User: The target is an ArsR family transcriptional regulator from Desulfovibrio, possibly just one domain of it.

Target sequence: MSFQTVLAEDRRLCILRLLSGSPGREANHYVLKTALQSLGHAVSHDVVKGDLAWLDAQGLVATSDKSDVTVATLRAYGQDVADGVASVPGVKRPMPGE

Starting nanobody: QVQLQESGGGLVQAGGSLRLSCAASGRTISTYNVAWFRQTPGKEREFVAAIKARDGSTLYADSVKGRLTISRGNAKNTVSLQMNVLKPDDTAVYYCAALRLANRRFDFYWGQGTQVTVSS

Predicted starting complex, target first:
């Protein structure tokens, strides 16, 4: 597994956990990018949007676009993955106590 | 609630140094991921540096690598940003932010900002 793949899997877990802790279990990609930077993932707007699209394709989040702003809402399956109850290839498993 | 206060800003000549400090009140900052951002008028806040709570690892924006150092002050409940070899382009309001992500809980707090002005 490449270092870039490991980083992407960690970043995707962070996104799910950020949504899980957010009001309404949703956030826009600007909020997510800012939070990810504070978590050690300094990636572009396009990378964050790409992760959201990928997570949507896996059924973990729902996305909508308005005026170039992507809003993601955590689905029940995404909550299960964020909690470590389920797993999906491409998302890091949360460590106990995280 | 965590309240954050930045200090250490001011006017400095190009090539000079400043040390910014982010002090937390109400709670220890050691359990938070802490980041510095900066903003000039009319632009989005720009990421500068972060230090993780879990393992103390750091991340820097490319524009500041080698010049800025983020660190924790264990005894003082602070996070500091040492800024060396300052350039006029570093002129901005600098904000610290504290983020903690726990079981279904996302805490994200901002400080009030401190002005850094680098003159030629």
């Amino acid at each position: 597994m490449s270092f870039q793949t490991v980083l992407a899997e960690d970043r995707r877990l962070c996104i799910l956990r950020l949504l899980s802790g957010s009001p309404g279990r949703e956030a826009n990609h600007y909020v997510l990018k800012t939070a990810l930077q504070s978590l050690g993932h300094a990636v572009s707007h396009d990378v964050v949007k790409g992760d959201l699209a990928w997570l949507d394709a896996q059924g973990l989040v729902a996305t909508s676009d308005k005026s170039d702003v992507t809003v993601a809402t955590l689905r029940a399956y995404g909550q299960d993955v964020a909690d470590g109850v389920a797993s999906v290839p491409g998302v890091k498993r949360p460590m106990p106590g995280e | 609630q965590v309240q954050l206060q930045e200090s250490g800003g001011g006017l400095v000549q190009a090539g000079g140094s400043l040390r910014l400090s982010c002090a937390a009140s109400g709670r220890t900052i050691s359990t938070y991921n802490v980041a510095w951002f900066r903003q000039t008028p009319g632009k989005e806040r720009e990421f500068v540096a972060a230090i993780k709570a879990r393992d103390g690892s750091t991340l820097y924006a490319d524009s500041v690598k080698g010049r800025l150092t983020i660190s924790r002050g264990n005894a003082k409940n602070t996070v500091s940003l040492q800024m060396n070899v300052l350039k006029p382009d570093d002129t901005a309001v600098y904000y610290c932010a504290a983020l903690r992500l726990a079981n279904r809980r996302f805490d994200f707090y901002w400080g009030q900002g401190t002005q850094v002005t680098v003159s030629s």

Where is the site?

Advisor: It is a largely helical surface including the target's Leu18, Thr34, Ala35, Ser38 and Leu39, with charged Arg17, Asp83 and Glu98 nearby. The nanobody covers it with CDR3, helped by framework aromatics and the other CDRs. Numbering is sequential along each chain, rather than by an antibody scheme. All structures and binding effects here are computed estimates that no experiment has checked.

User: What does the first step, S57I/F106Y, do?

Advisor: It is predicted to impair binding severely. The binder's Ser57, in CDR2, has no lasting target contact, while Phe106, in CDR3, rests against the target's Leu18, Gly21 and Ala35. The variant has no reliable modeled placement, so its contacts cannot be read.

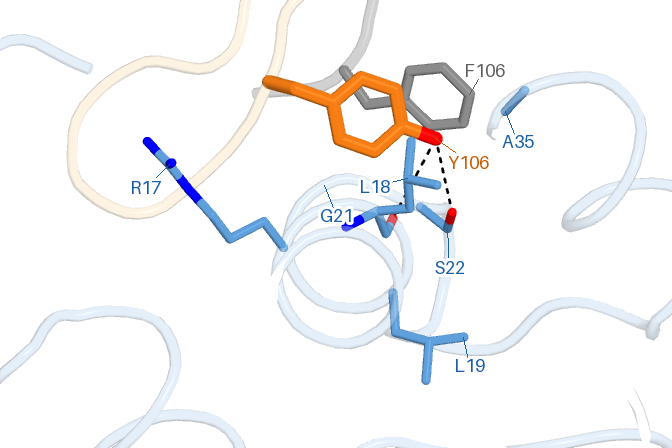
F106Y near target Leu18, Gly21 and Ala35, with the old side chain gray, the new one orange and target residues blue. Each close-up shows one of several predicted models, with close polar atoms joined by dashes; the description keeps to bonds found in a majority of the models.

User: And F106Y alone?

Advisor: This swap is also expected to hurt badly, again leaving the docking uncertain. Tyrosine adds only a hydroxyl, but that group needs room and a polar partner, which this arrangement may not offer. The starting design remains the current lead.

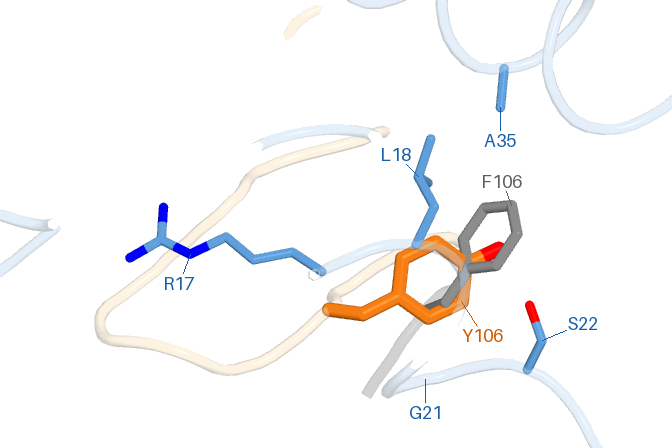
F106Y beside target Leu18, Gly21 and Ser22.

User: What about K52V/F108W?

Advisor: The pair is predicted to destabilize the complex greatly. The binder's Lys52, in CDR2, only grazes target Leu39, whereas Phe108, in CDR3, lies against target Thr34 and Ala35. Tryptophan might crowd that helix, but with no dependable pose, neither swap can be singled out.

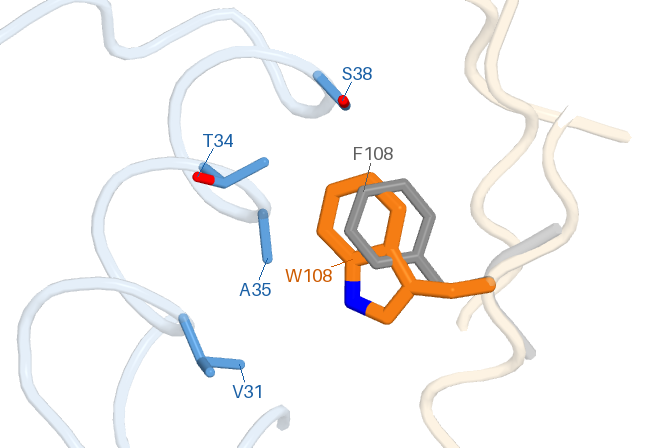
F108W overlaid on the earlier pose, near target Thr34 and Ala35.

User: How does R104Y/F106L fare?

Advisor: It is expected to hurt a great deal. In CDR3, Arg104 touches target Gln79 and forms a salt bridge with target Asp83. Tyrosine cannot supply that charge, and leucine removes the ring at binder position 106. Either loss could matter, though the variant cannot be placed with confidence.

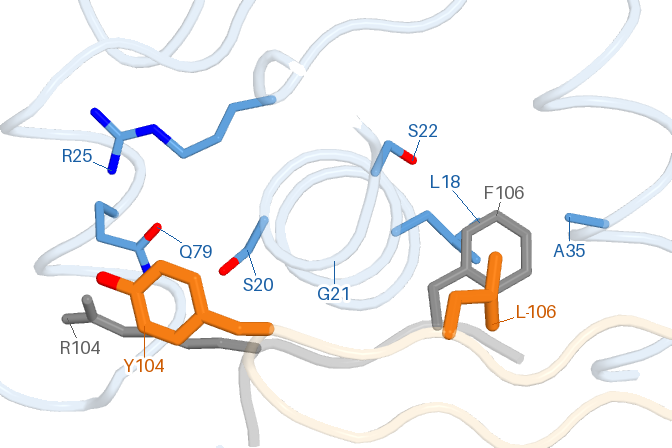
R104Y/F106L overlaid on the earlier pose, near target Leu18, Gly21 and Gln79.

User: What happens with L99I/F106Y?

Advisor: This is predicted to improve binding greatly, and it becomes the current lead. Ile99, in CDR3, keeps leucine's contacts with target Ala35, Ser38 and Leu39. Tyr106 still meets target Leu18 and Gly21, but trades Ala35 for Ser22. The binder's Asn33 now touches target Leu39 and hydrogen-bonds to its backbone, and the binder's Leu101 reaches target Cys14.

Since F106Y alone is expected to hurt, its effect depends on position 99. Isoleucine branches closer to the backbone and may shape the loop to accommodate tyrosine, although L99I is never tested alone.

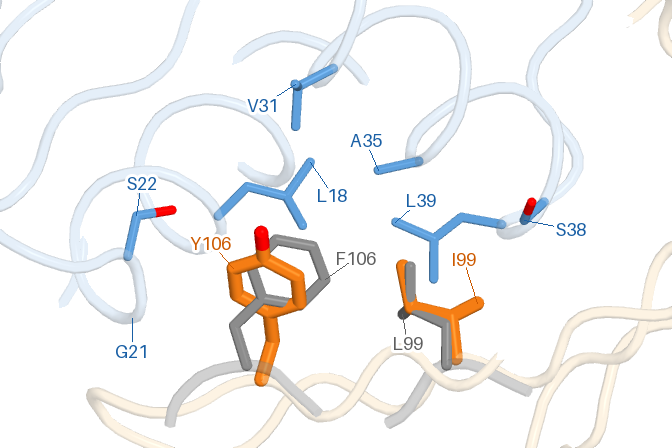
L99I/F106Y among target Leu18, Ser22, Ala35 and Leu39.

User: Next is L101K/R105K.

Advisor: A large destabilization of the complex is predicted, with no trustworthy pose. In CDR3, Leu101 nestles among target Cys14, Arg17, Leu18 and Leu39, while Arg105 just brushes target Gly21. Lysine at 101 would bring positive charge into a mostly nonpolar patch beside an arginine, a plausible but unisolated cause.

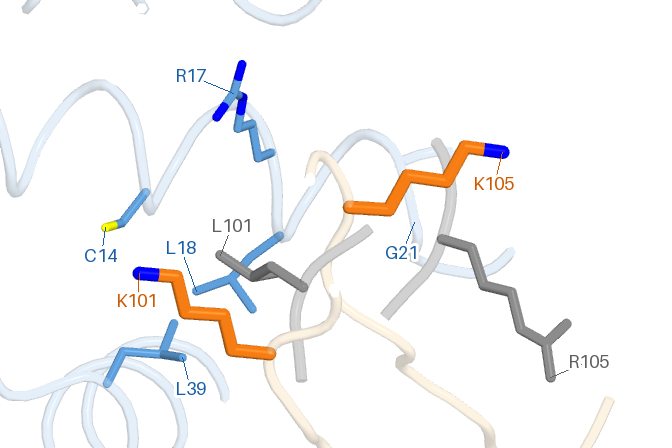
L101K/R105K near target Cys14, Arg17, Leu18 and Gly21.

User: What comes of N33H/K52M?

Advisor: It is predicted to impair binding sharply. The binder's Asn33, in CDR1, hydrogen-bonds to the backbone of target Leu39, and Lys52 skims target Leu39 and Gly40. Histidine's bulkier ring may not reproduce the amide's geometry, but the docking is too uncertain to tell.

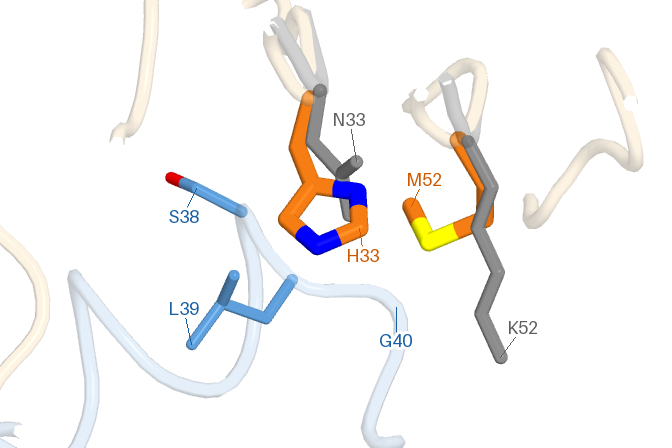
N33H/K52M overlaid on the earlier pose, near target Leu39 and Gly40.

User: And L101F?

Advisor: This is expected to hurt substantially. Phe101 keeps target Arg17 and reaches Glu98, but loses Cys14, Leu18 and Leu39. The binder's Tyr106 leaves target Gly21 for Arg17 and Leu39, and the hydrogen bond from binder Asn33 disappears. The rigid ring seems unable to fit where leucine does, so hydrophobicity alone is apparently insufficient.

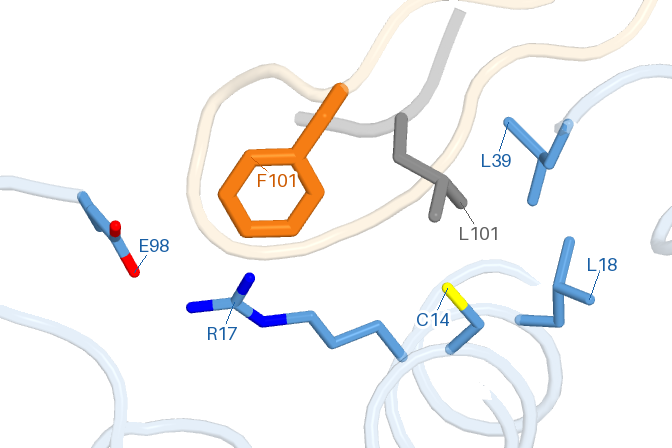
L101F among target Cys14, Arg17, Leu18, Leu39 and Glu98.

User: What does I99L/Y106I do?

Advisor: It is predicted to destabilize the complex markedly. Leu99 loses target Ser38, and Ile106 holds target Leu18 and Gly21 without reaching Ser22. The binder's Asn33 hydrogen bond and Leu101's contact with target Cys14 also go. Much of what accompanied L99I/F106Y is undone, suggesting that side-chain shape matters here.

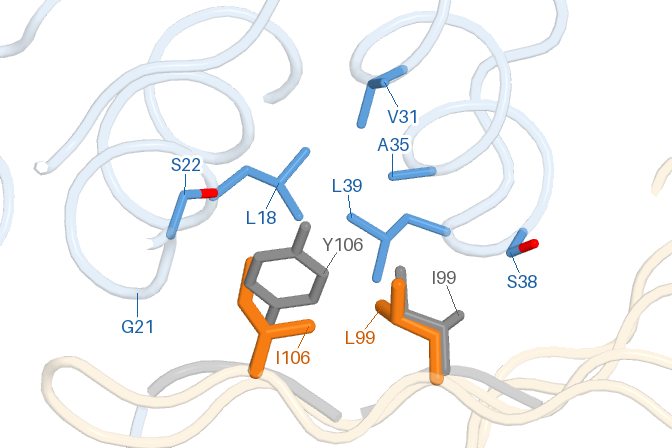
I99L/Y106I near target Leu18, Ser22, Ser38 and Leu39.

User: How about N33Y/Y106Q?

Advisor: Binding is predicted to be greatly impaired. The nanobody adopts a different pose, with Tyr33 leaving target Leu39 for Phe3, Leu7 and Gly40, whose backbone it hydrogen-bonds. Gln106 touches target Phe3 and hydrogen-bonds to Gln4. These new bonds apparently fail to make up for the original fit.

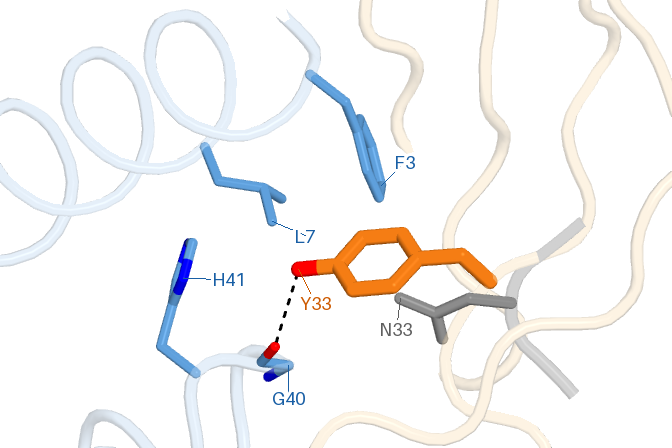
N33Y near target Phe3, Leu7 and Gly40, with the old binder overlaid on the new pose.

User: What is the result of L59R/A102V?

Advisor: It is predicted to stabilize the complex, and both swaps carry into the current lead. In CDR2, Leu59 lies along target Gly40, His41 and Ala42. Arg59 keeps Gly40 and hydrogen-bonds to the backbone of target Gln37, plausibly because arginine suits exposed carbonyls near a helix end. In CDR3, Ala102 grazes target Arg17, while Val102 has no persistent contact.

The pose shifts, bringing framework Glu44 to target Tyr30 and the binder's Arg104 against target Arg17, despite their like charges. The binder's Asn33 lets go of target Leu39, and Leu101 of target Cys14. Arg59 offers the more visible explanation, but neither swap is tested separately.

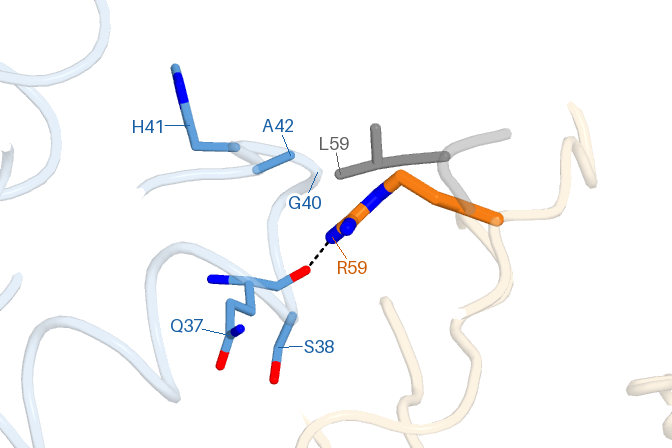
L59R near target Gln37, Ser38 and Gly40.

User: And I99L/F108H?

Advisor: Together they are expected to hurt considerably. Leu99 touches the same target residues as isoleucine, while His108 keeps target Ala35 and loses Thr34. A smaller, more polar ring may cover this helix less well, though position 99 could contribute through loop shape.

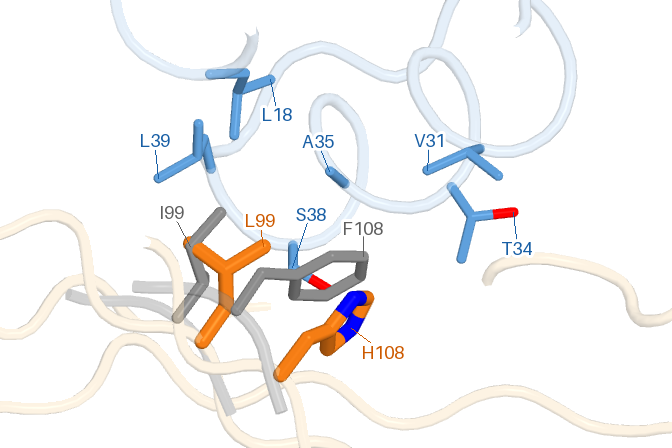
I99L/F108H near target Thr34, Ala35, Ser38 and Leu39.

User: What about D107S?

Advisor: It is expected to help, and it joins the current lead. Neither aspartate nor serine at this CDR3 position touches the target consistently, and the binder's Ile99 loses target Ser38. The contacts do not explain the gain. Removing a negative charge might alter the loop's conformation or electrostatics.

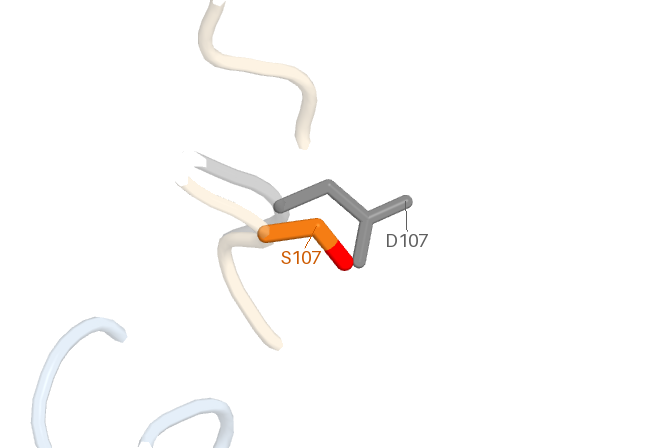
D107S, with no target residue close enough to be drawn.

User: How does R59K/Y106N turn out?

Advisor: It is predicted to impair binding heavily. In the current lead, Arg59 hydrogen-bonds to the backbone of target Gln37 and Ser38. Tyr106 now sits among target Cys14, Arg17, Leu18 and Leu39, with a backbone-to-backbone hydrogen bond to Arg17.

In the variant's shifted pose, Lys59 merely skims target Gly40 and Ala42, so positive charge alone does not preserve arginine's bonds. Asn106 touches target Gly21 and bonds to the backbone of Arg17 and Leu18, but gives up the ring's nonpolar contacts. Framework Glu44 also loses a hydrogen bond to target His45.

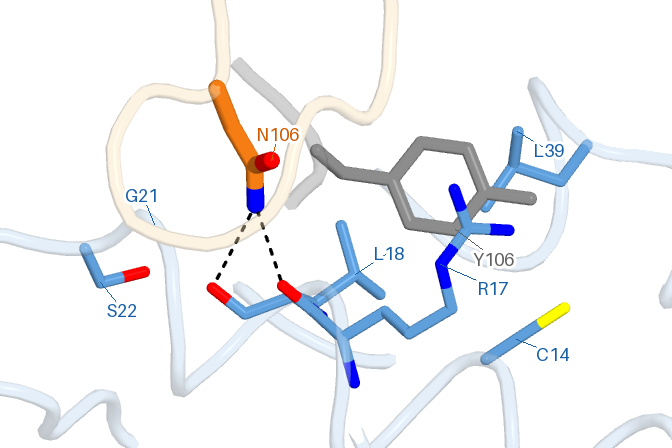
Y106N near target Cys14, Arg17, Leu18 and Leu39.

User: What does R59M/Y106Q give?

Advisor: The complex is predicted to be strongly destabilized, and no convincing placement emerges. Methionine cannot donate the binder's Arg59 hydrogen bonds, and glutamine lacks Tyr106's broad ring. Both losses may contribute.

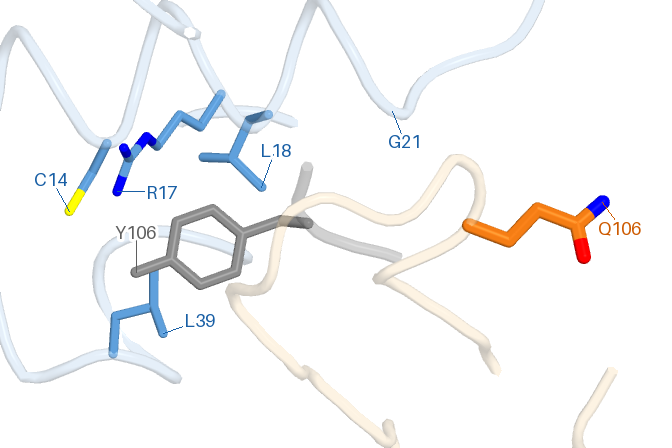
Y106Q overlaid on the earlier pose, near target Cys14, Arg17, Leu18 and Leu39.

User: And R59I/I99Y?

Advisor: This is expected to hurt greatly. Ile59 forfeits the hydrogen bonds to target Gln37 and Ser38. Tyr99 keeps target Leu39 and bonds to the backbone of Ser38, but loses Ala35. Framework Phe37 parts from target Gln37, and Glu44 loses its bond to target His45. The larger ring may disturb the fit along the helix, though its effect cannot be separated from losing arginine.

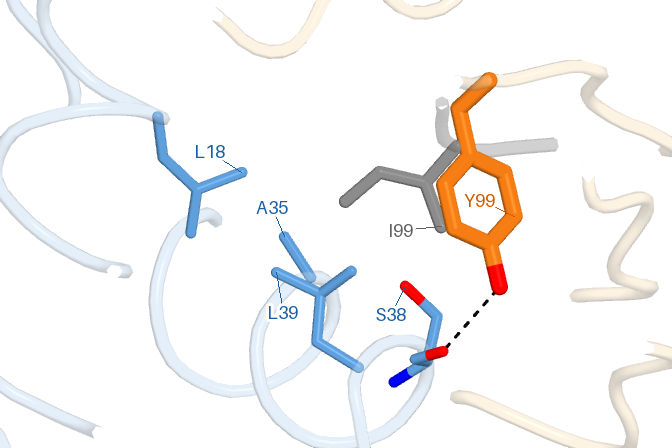
I99Y near target Ala35, Ser38 and Leu39.

User: What happens with Y106H?

Advisor: A large impairment of binding is predicted, with no reliable pose. This single swap isolates the binder's position 106. Histidine is aromatic but smaller and more polar than tyrosine, and probably suits the patch formed by target Cys14, Leu18 and Leu39 poorly.

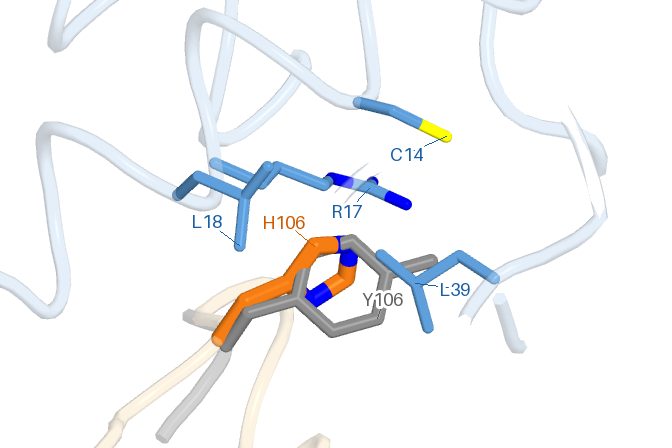
Y106H near target Cys14, Arg17, Leu18 and Leu39.

User: Which design comes out best, and what does this target want?

Advisor: The best carries L59R/L99I/A102V/F106Y/D107S. It is predicted to bind far better than the start, with a confidently modeled interface.

Final sequence: QVQLQESGGGLVQAGGSLRLSCAASGRTISTYNVAWFRQTPGKEREFVAAIKARDGSTRYADSVKGRLTISRGNAKNTVSLQMNVLKPDDTAVYYCAAIRLVNRRYSFYWGQGTQVTVSS

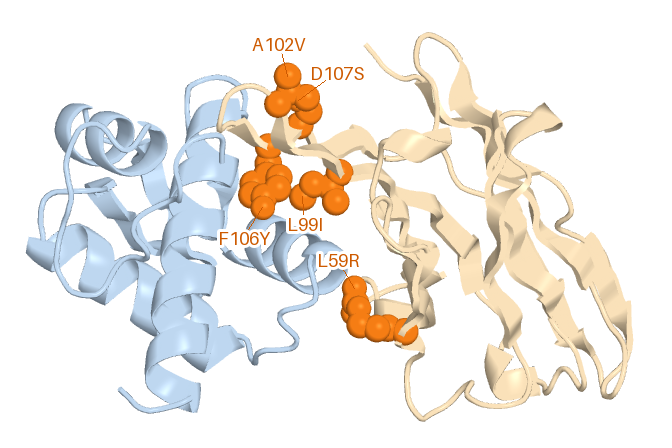
The whole final complex, with the target pale blue, the binder pale orange and the changed side chains as orange spheres.

The predictions favor a closely fitted, largely nonpolar CDR3 core. The binder's Ile99 meets target Ala35 and Leu39, Tyr106 covers target Cys14, Arg17, Leu18 and Leu39, and Phe108 lies against target Val31, Thr34 and Ala35. Tyrosine is favored in the company of Ile99. Framework Phe37, Phe47 and Trp110 extend this surface over target Thr34 and Gln37.

Around the core, the models favor polar side chains with reach. The binder's Arg59 bonds to the backbone of target Gln37 and Ser38, Arg104 to that of target Asp83 and Glu98, and Glu44 to target His45. Serine is preferred to aspartate at binder position 107, for reasons that remain unclear.

The predictions argue against smaller or more polar replacements for Tyr106, and against phenylalanine at binder position 101. They also discourage lysine at 101 and replacing Asn33, Arg59 or Phe108, though that evidence comes only from paired swaps.